# Minibinder design against a Sulfolobaceae universal stress protein

The binder covers an exposed strand edge near the C-terminus of a universal stress protein from Sulfolobaceae, together with a largely hydrophobic patch beside it and a loop bearing charged residues. All structures and outcomes here are computed predictions, and none has been tested experimentally.

Target sequence: MRVIIGYDGSEQARRALNFAKNLLIPINPQEIEPLRQPDEIYIVTVINERKQTPDQVVINKEKAKQIQLDALGELRGYSVKAEIVEGKNVSDSILNVCYQIGCDLIIVGSRGLTGVKGAVLGSVSSELLAKTKVPLLVVK

Starting binder: MLKLKMFKSYLEPVKKILEELGIEYKIKKRKRKLKYPDAIEIMEDGDEAIVGGSLESFLRILRYYLEKKKKQGIKVELEPVPDDEYEEEEQ

The predicted pose of the binder on its target:
């Protein structure tokens, strides 16, 4: 499968990465049936590009790179591609990447870095759940 | 122990997958609502996930998940919920 994991470096997003290992096939599975191919994982980090100074652009891109390196470290042994994208809306940006690559599954944490209170779902997961045309896995 | 909570109308397709895979399951009757319509709630040993999308797409992902989990000798508990009962949350 081609699988998107939305990743912002939050604790919930990290739980989503680790939960995904229960589902996804690594490059060299020893106990997985030989007819199943390794999954292709696209780690998507979205940068909000509404208004940024040149210094803010550099800082935001560097933060996104560190977030991606963290995800790659967690997914050692998997086929992983980094996708840093800029957009006004996180959910729409994730969906656009999914439509462009022809993804089979989207995986996200229940809340992101800006999650509040005891809310079960944040705005990204709630919007994806309402908008997605592909399977969505929301990890708490 | 893997717990799956879904609409009652989803129950038979889910049972079919478990039976085809040879995974032991129980059906529990609880009065708790689903948190979101058109989704199945998955709980495994403190980890919790929700799978949404079309029923057919969802069942494919569930099978993919269970095929990997069955080697662990997993037991499954199903909690069907009436199709018109779910929780709404305000943000």
């Amino acid at each position: 499968m081609r699988v998107i994991i939305g990743y912002d470096g939050s604790e919930q997003a990290r739980r989503a990465l680790n939960f995904a290992k229960n589902l996804l096939i690594p490059i060299n599975p020893q106990e997985i049936e030989p007819l199943r191919q390794p999954d292709e994982i696209y780690i998507v980090t979205v940068i909000n590009e509404r208004k940024q100074t040149p210094d803010q652009v550099v800082i935001n891109k560097e933060k996104a790179k560190q977030i991606q390196l963290d995800a790659l470290g967690e997914l050692r042994g998997y086929s992983v591609k980094a996708e840093i994208v800029e957009g006004k809306n996180v959910s729409d940006s994730i969906l656009n990447v999914c439509y462009q690559i022809g993804c089979d599954l989207i995986i996200v944490g229940s809340r992101g870095l800006t999650g509040v209170k005891g809310a079960v779902l944040g705005s990204v997961s709630s919007e994806l759940l309402a908008k997605t045309k592909v399977p969505l896995l929301v990890v708490k | 122990m893997l717990k799956l909570k879904m609409f009652k109308s989803y129950l038979e397709p889910v049972k079919k997958i478990l039976e085809e895979l040879g995974i032991e399951y129980k059906i529990k009757k609880r009065k708790r609502k689903l948190k979101y319509p058109d989704a199945i709630e998955i709980m495994e040993d403190g980890d919790e996930a929700i799978v949404g999308g079309s029923l057919e797409s969802f069942l494919r992902i569930l099978r993919y998940y269970l095929e990997k989990k069955k080697k662990q000798g997993i037991k499954v508990e199903l909690e069907p919920v009436p199709d018109d009962e779910y929780e709404e949350e305000e943000q």

The binder's fourth strand pairs with the target's edge, with backbone hydrogen bonds from binder Glu48, Ile50 and Gly52 to target Lys140, Val138 and Leu136. Its second helix lies across target Met1, Phe19, Leu23, Leu105 and Pro135. Each variant is made from the running best, initially the starting design, and compared with it. Mutations carry forward only when the variant ranks higher.

## The paired strand and adjoining helix

A49S with E89A ranks lower. Binder Ala49 sits against target Phe19, Leu137 and Val139, whereas binder Glu89 has no lasting contact. The variant cannot be placed reliably, but a serine hydroxyl plausibly suits these nonpolar neighbours poorly.

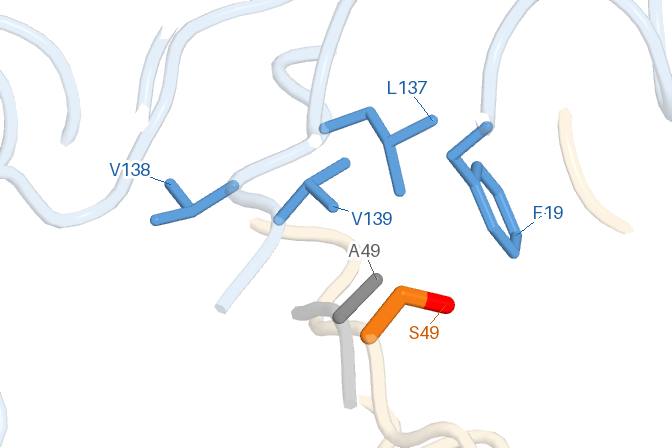
A49S beside target Phe19, Leu137 and Val139, with the old side chain gray, the new one orange and target residues blue. These views use one predicted model apiece and draw its polar contacts as dashes; the text goes by what most predictions agree on, which may be fewer bonds.

E48Y with Y64D sharply lowers predicted affinity, and the binding mode becomes uncertain. Binder Glu48 originally forms a salt bridge with target Lys140, while binder Tyr64 covers target Met1, Leu23 and Arg36 and hydrogen-bonds to Asp39. Putting a carboxylate near that aspartate may be costly, though either mutation could contribute.

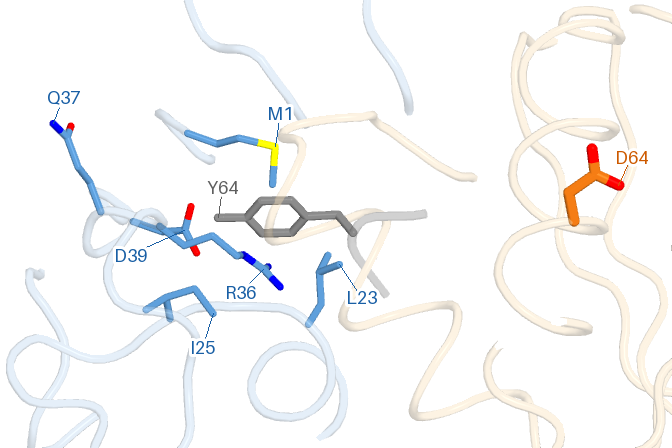
Y64D laid onto the earlier pose, near target Met1, Leu23, Arg36 and Asp39.

The I61P and E89K variant ranks far lower, with no dependable placement on the target. Binder Ile61 normally rests on target Met1, Leu105 and Pro135. Proline tends to break helices, making it a likelier cause than the change in the binder's tail.

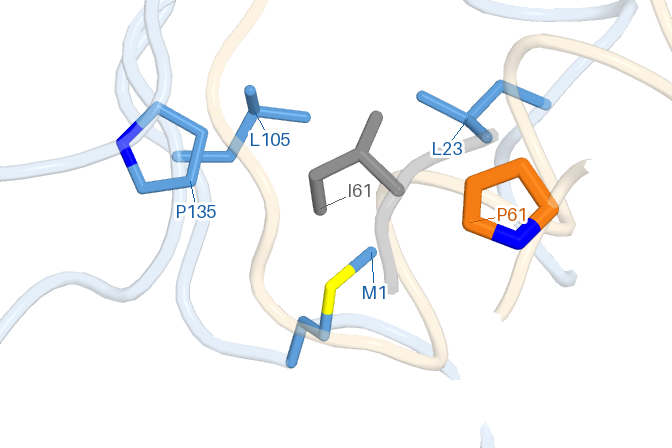
I61P laid onto the earlier pose, near target Met1, Leu105 and Pro135.

V51I is predicted to improve binding and becomes the running best. Both side chains only graze target Leu136 and Leu137, and binder Ala49 loses its contact with that Leu137. The contacts do not explain the gain.

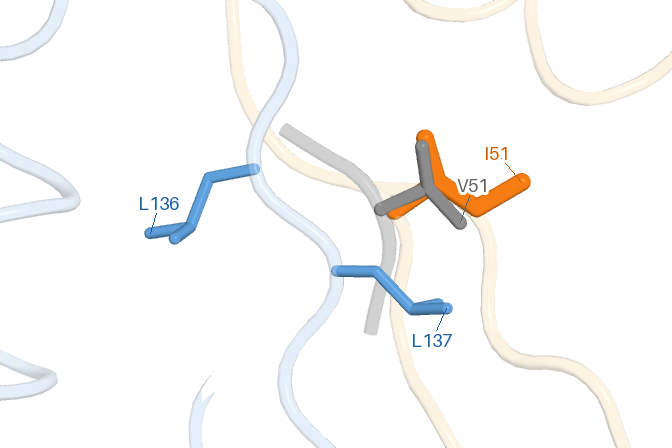
V51I beside target Leu136 and Leu137.

With I50M and S57G, predicted affinity rises, and both are kept. Binder Met50 retains the backbone bond to target Val138 and adds packing against Val138 and Leu129, while binder Gly57 gives up most of the serine's contact with target Pro135. Methionine's longer reach may be what helps.

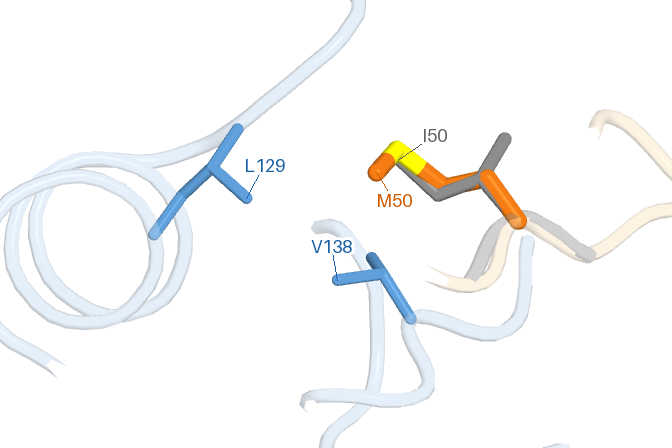
I50M with target Leu129 and Val138.

## The helix face and the charged rim

E48N with K71D ranks lower. Binder Asn48 keeps the backbone bond and packing with target Lys140 but loses the salt bridge. Binder Lys71 lies along target Ile32, Glu33 and Pro34, contacts that the aspartate lacks, perhaps because it is short and repelled by the glutamate.

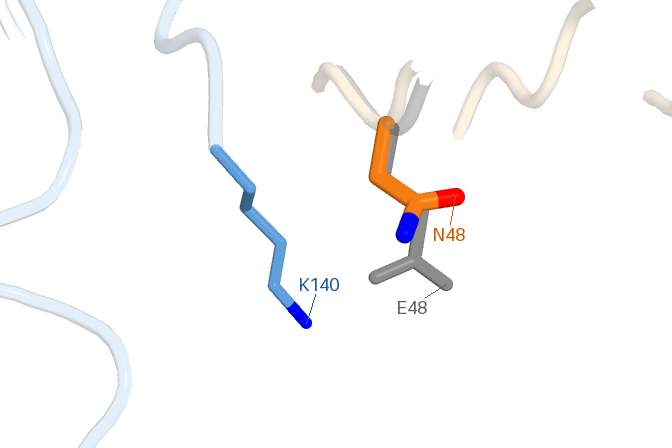
E48N beside target Lys140.

E67Y is predicted to impair binding. The salt bridge from binder Glu67 to target Arg36 gives way to a glancing contact with target Glu33, and binder Lys71 comes off that glutamate. The ring apparently offers too little in exchange for the charge pair.

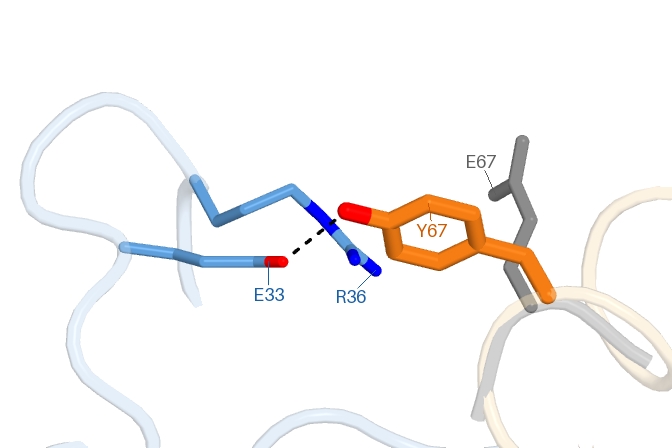
E67Y with target Glu33 and Arg36.

Combining I61M and K71H makes predicted affinity fall steeply. Binder Met61 keeps the isoleucine's partners and adds target Leu23, while binder His71 holds target Ile32 but loses Glu33 and Pro34. The cost could lie in those lost loop contacts or in a poorer fit of flexible methionine.

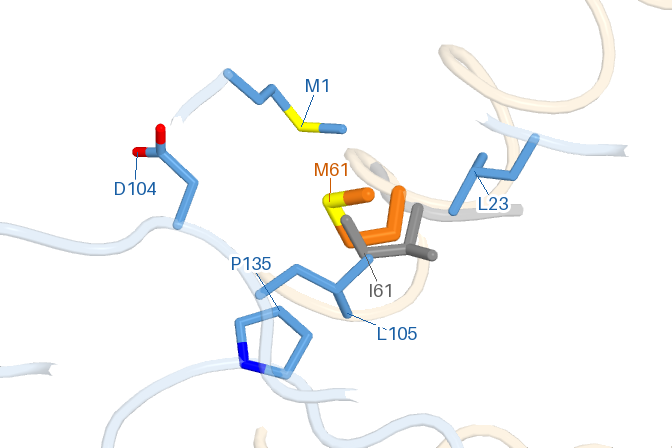
I61M among target Met1, Leu23, Leu105 and Pro135.

Y64F with K69R ranks higher and becomes the running best. Binder Phe64 stays on target Met1 and Arg36, giving up the tyrosine's hydrogen bonds and its contacts with target Leu23 and Asp39. Binder Arg69 settles against target Asn22, which the lysine only brushes. Binder Lys68 and Lys71 gain target Leu35, while binder Asp47 leaves target Phe19 and binder Lys71 leaves target Glu33. The new packing may outweigh these losses.

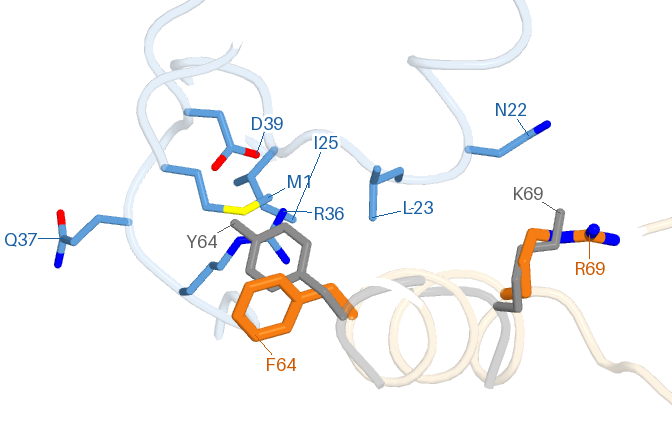
Y64F and K69R with target Met1, Asn22, Arg36 and Asp39.

D47E and F58K together raise predicted affinity, and both carry forward. Binder Glu47 just reaches target Phe19, which the aspartate does not, and binder Lys58 loses the phenylalanine's faint contact with target Pro135. Binder Tyr65 also leaves target Leu23. These small changes offer no clear explanation.

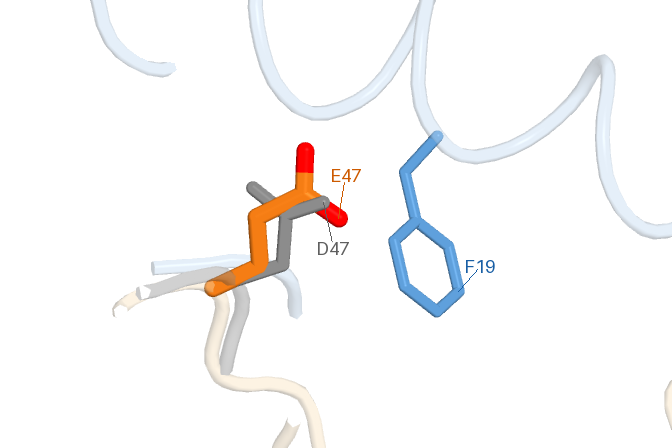
D47E beside target Phe19.

For E48N with F64W, predicted affinity falls. Binder Asn48 keeps only the backbone bond to target Lys140. Binder Trp64 retains target Met1 and trades Arg36 for Leu23, Leu24 and Leu105. Binder Ile61 loses target Met1, and binder Lys68 approaches the like-charged target Arg36, suggesting that the larger ring disturbs its neighbours.

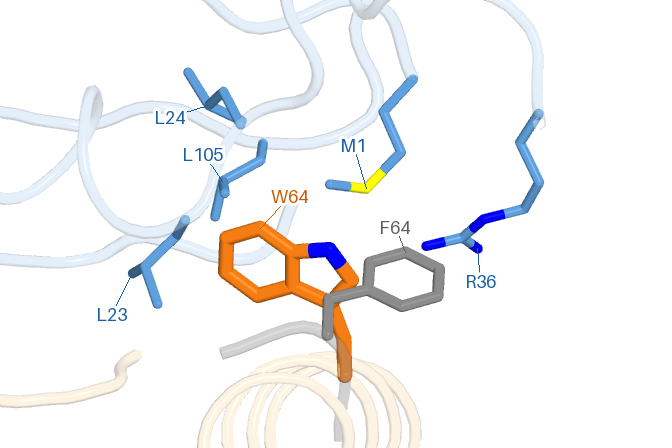
F64W among target Met1, Leu23, Leu24, Arg36 and Leu105.

The variant carrying I51W and E67W ranks far lower. Binder Trp51 presses more fully on target Leu137, and position 67 exchanges target Leu35 for packing and a hydrogen bond with Glu33. Binder Lys71 loses target Leu35 too. Despite the new contacts, one or both rings may be too bulky.

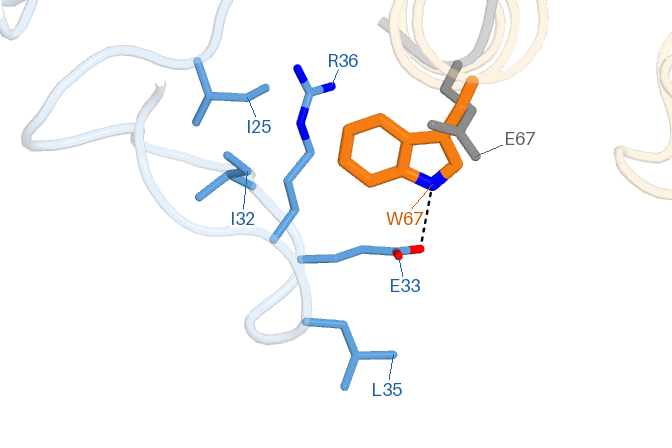
E67W near target Glu33, Leu35 and Arg36.

## Around target Phe19 and Asn22

A49Y with R69F is predicted to impair binding severely. Binder Tyr49 touches target Phe19 and Val139 as alanine does, and binder Phe69 adds target Phe19 and Leu23 to the Asn22 contact. However, the binder shifts, and its Ile61, Tyr65 and Glu67 lose target Met1, Asn22 and Leu35, respectively. Crowding around target Phe19 is a plausible cause.

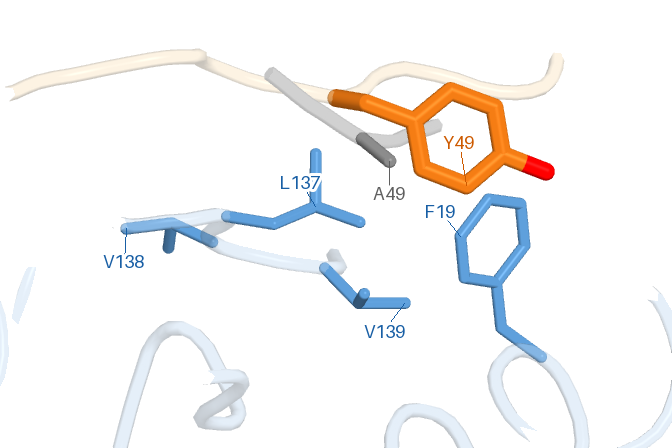
A49Y beside target Phe19, Leu137 and Val139.

A49V with K68A brings a large fall in predicted affinity. Binder Val49 keeps the alanine's partners. Binder Lys68 hydrogen-bonds to the backbone of target Lys21 and Leu24 and lies against Asn22 and Leu23, whereas alanine merely skims Asn22. Losing an amine that probably caps the end of the target helix could explain much of the fall, although valine may contribute.

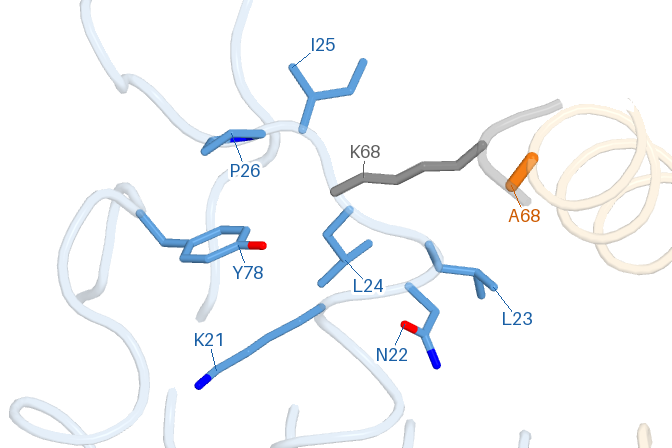
K68A with target Lys21, Asn22, Leu23 and Leu24.

## The strand edge and the binder loop near target Lys140

K35A with E48D leaves predicted affinity about the same. Binder Ala35 removes a positive charge near target Lys140, and binder Asp48 preserves the backbone bond and packing with that lysine. A new contact between binder Ile42 and target Phe19 brings no evident benefit.

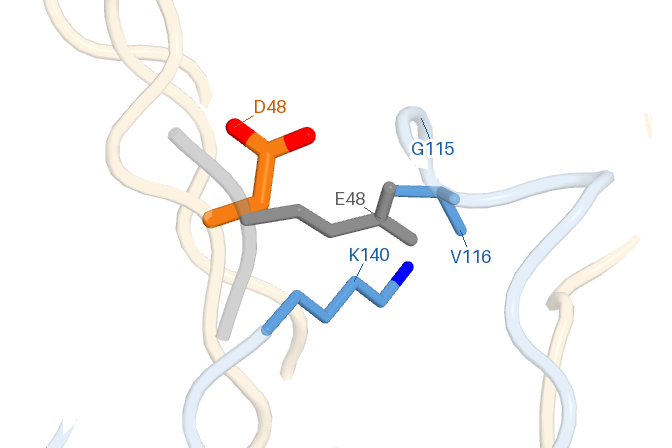
E48D with target Gly115, Val116 and Lys140.

E48V with M50F ranks about level with the running best. Both binder positions keep their backbone bonds and packing, and Phe50 also reaches target Lys140. Binder Glu48 no longer forms a salt bridge in the running best, which may be why its charge appears dispensable here.

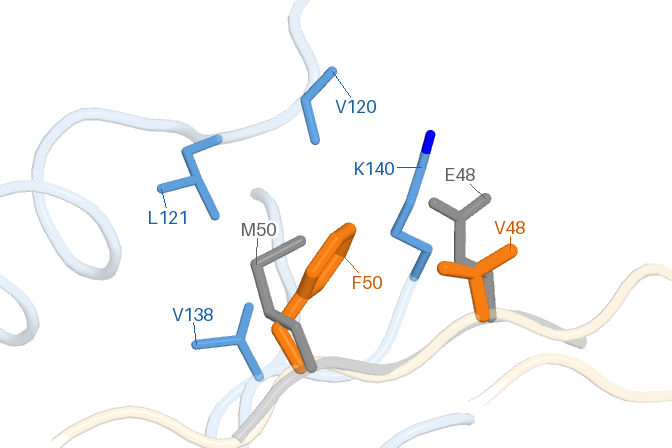
M50F and E48V near target Val138 and Lys140.

With A49Y and M50H, predicted affinity falls sharply. Binder Tyr49 still meets target Phe19 and Val139, while the more polar binder His50 keeps the backbone bond to target Val138 but loses the packing. Binder Tyr65 and Arg69 come off target Asn22, and binder Glu67 off target Leu35. As in the earlier A49Y variant, bulk on the strand may unsettle the helix.

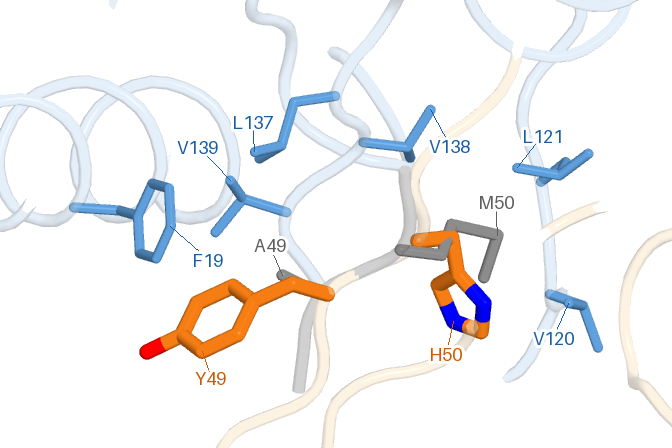
A49Y and M50H near target Phe19, Val138 and Val139.

Y36D makes little difference to predicted binding. Binder Tyr36 leans on target Leu121 and the aspartate finds no regular partner, so this loop contact seems to contribute little.

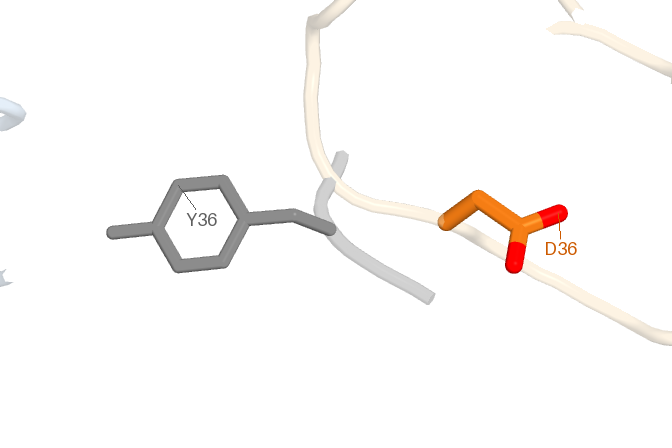
Y36D with the old binder laid onto the new pose and no target residue close enough to draw.

K35N also ranks about the same. Binder Asn35 removes the like charge near target Lys140 without forming a stable contact. Together with the K35A variant, this suggests that any repulsion there is weak.

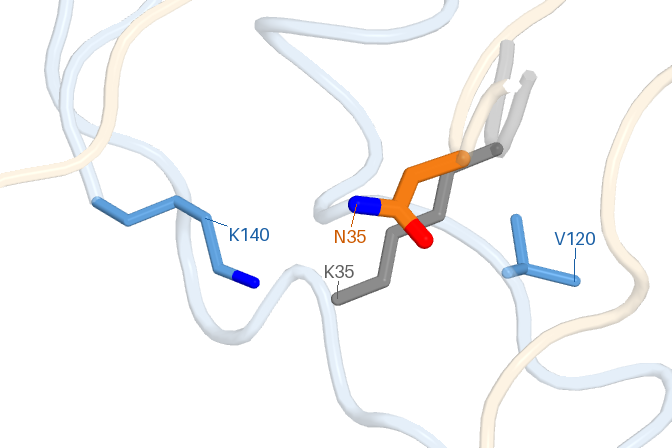
K35N with target Val120 and Lys140.

## The whole interface

The best design overall is the D47E and F58K variant, which also carries I50M, V51I, S57G, Y64F and K69R. It ranks far higher than the start, and its interface is confidently predicted.

Final binder: MLKLKMFKSYLEPVKKILEELGIEYKIKKRKRKLKYPDAIEIMEDGEEAMIGGSLEGKLRILRFYLEKRKKQGIKVELEPVPDDEYEEEEQ

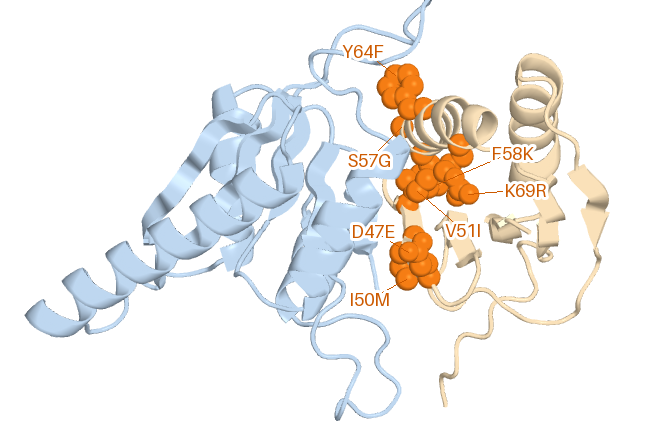
The final complex, with the target pale blue, the binder pale orange and side chains that differ from the start as orange spheres.

The predictions favor a binder strand whose positions 48, 50 and 52 pair with the backbone of target Lys140, Val138 and Leu136. Its preferred side chains are alanine at 49, facing target Phe19, a sizeable hydrophobic residue such as methionine or phenylalanine at 50, and isoleucine at 51. Binder position 48 accepts glutamate, aspartate or valine, although both asparagine variants rank lower, and loop positions 35 and 36 seem to matter little.

On the binder helix, they favor Ile61 and Phe64 over the hydrophobic patch at target Met1, Tyr65 and Arg69 against target Asn22, and Lys68 donating hydrogen bonds to the target backbone. Long, charged binder Glu67 and Lys71 suit the loop around target Leu35.

The predictions argue against larger or polar residues at binder position 49, proline or methionine at 61, aspartate or tryptophan at 64, aromatic rings at 67, and replacing the lysines at 68 and 71. Most of these preferences are inferred from paired mutations, so individual contributions remain uncertain. Across the interface, preserving the joint fit of strand and helix appears to count for more than adding contacts with bigger side chains.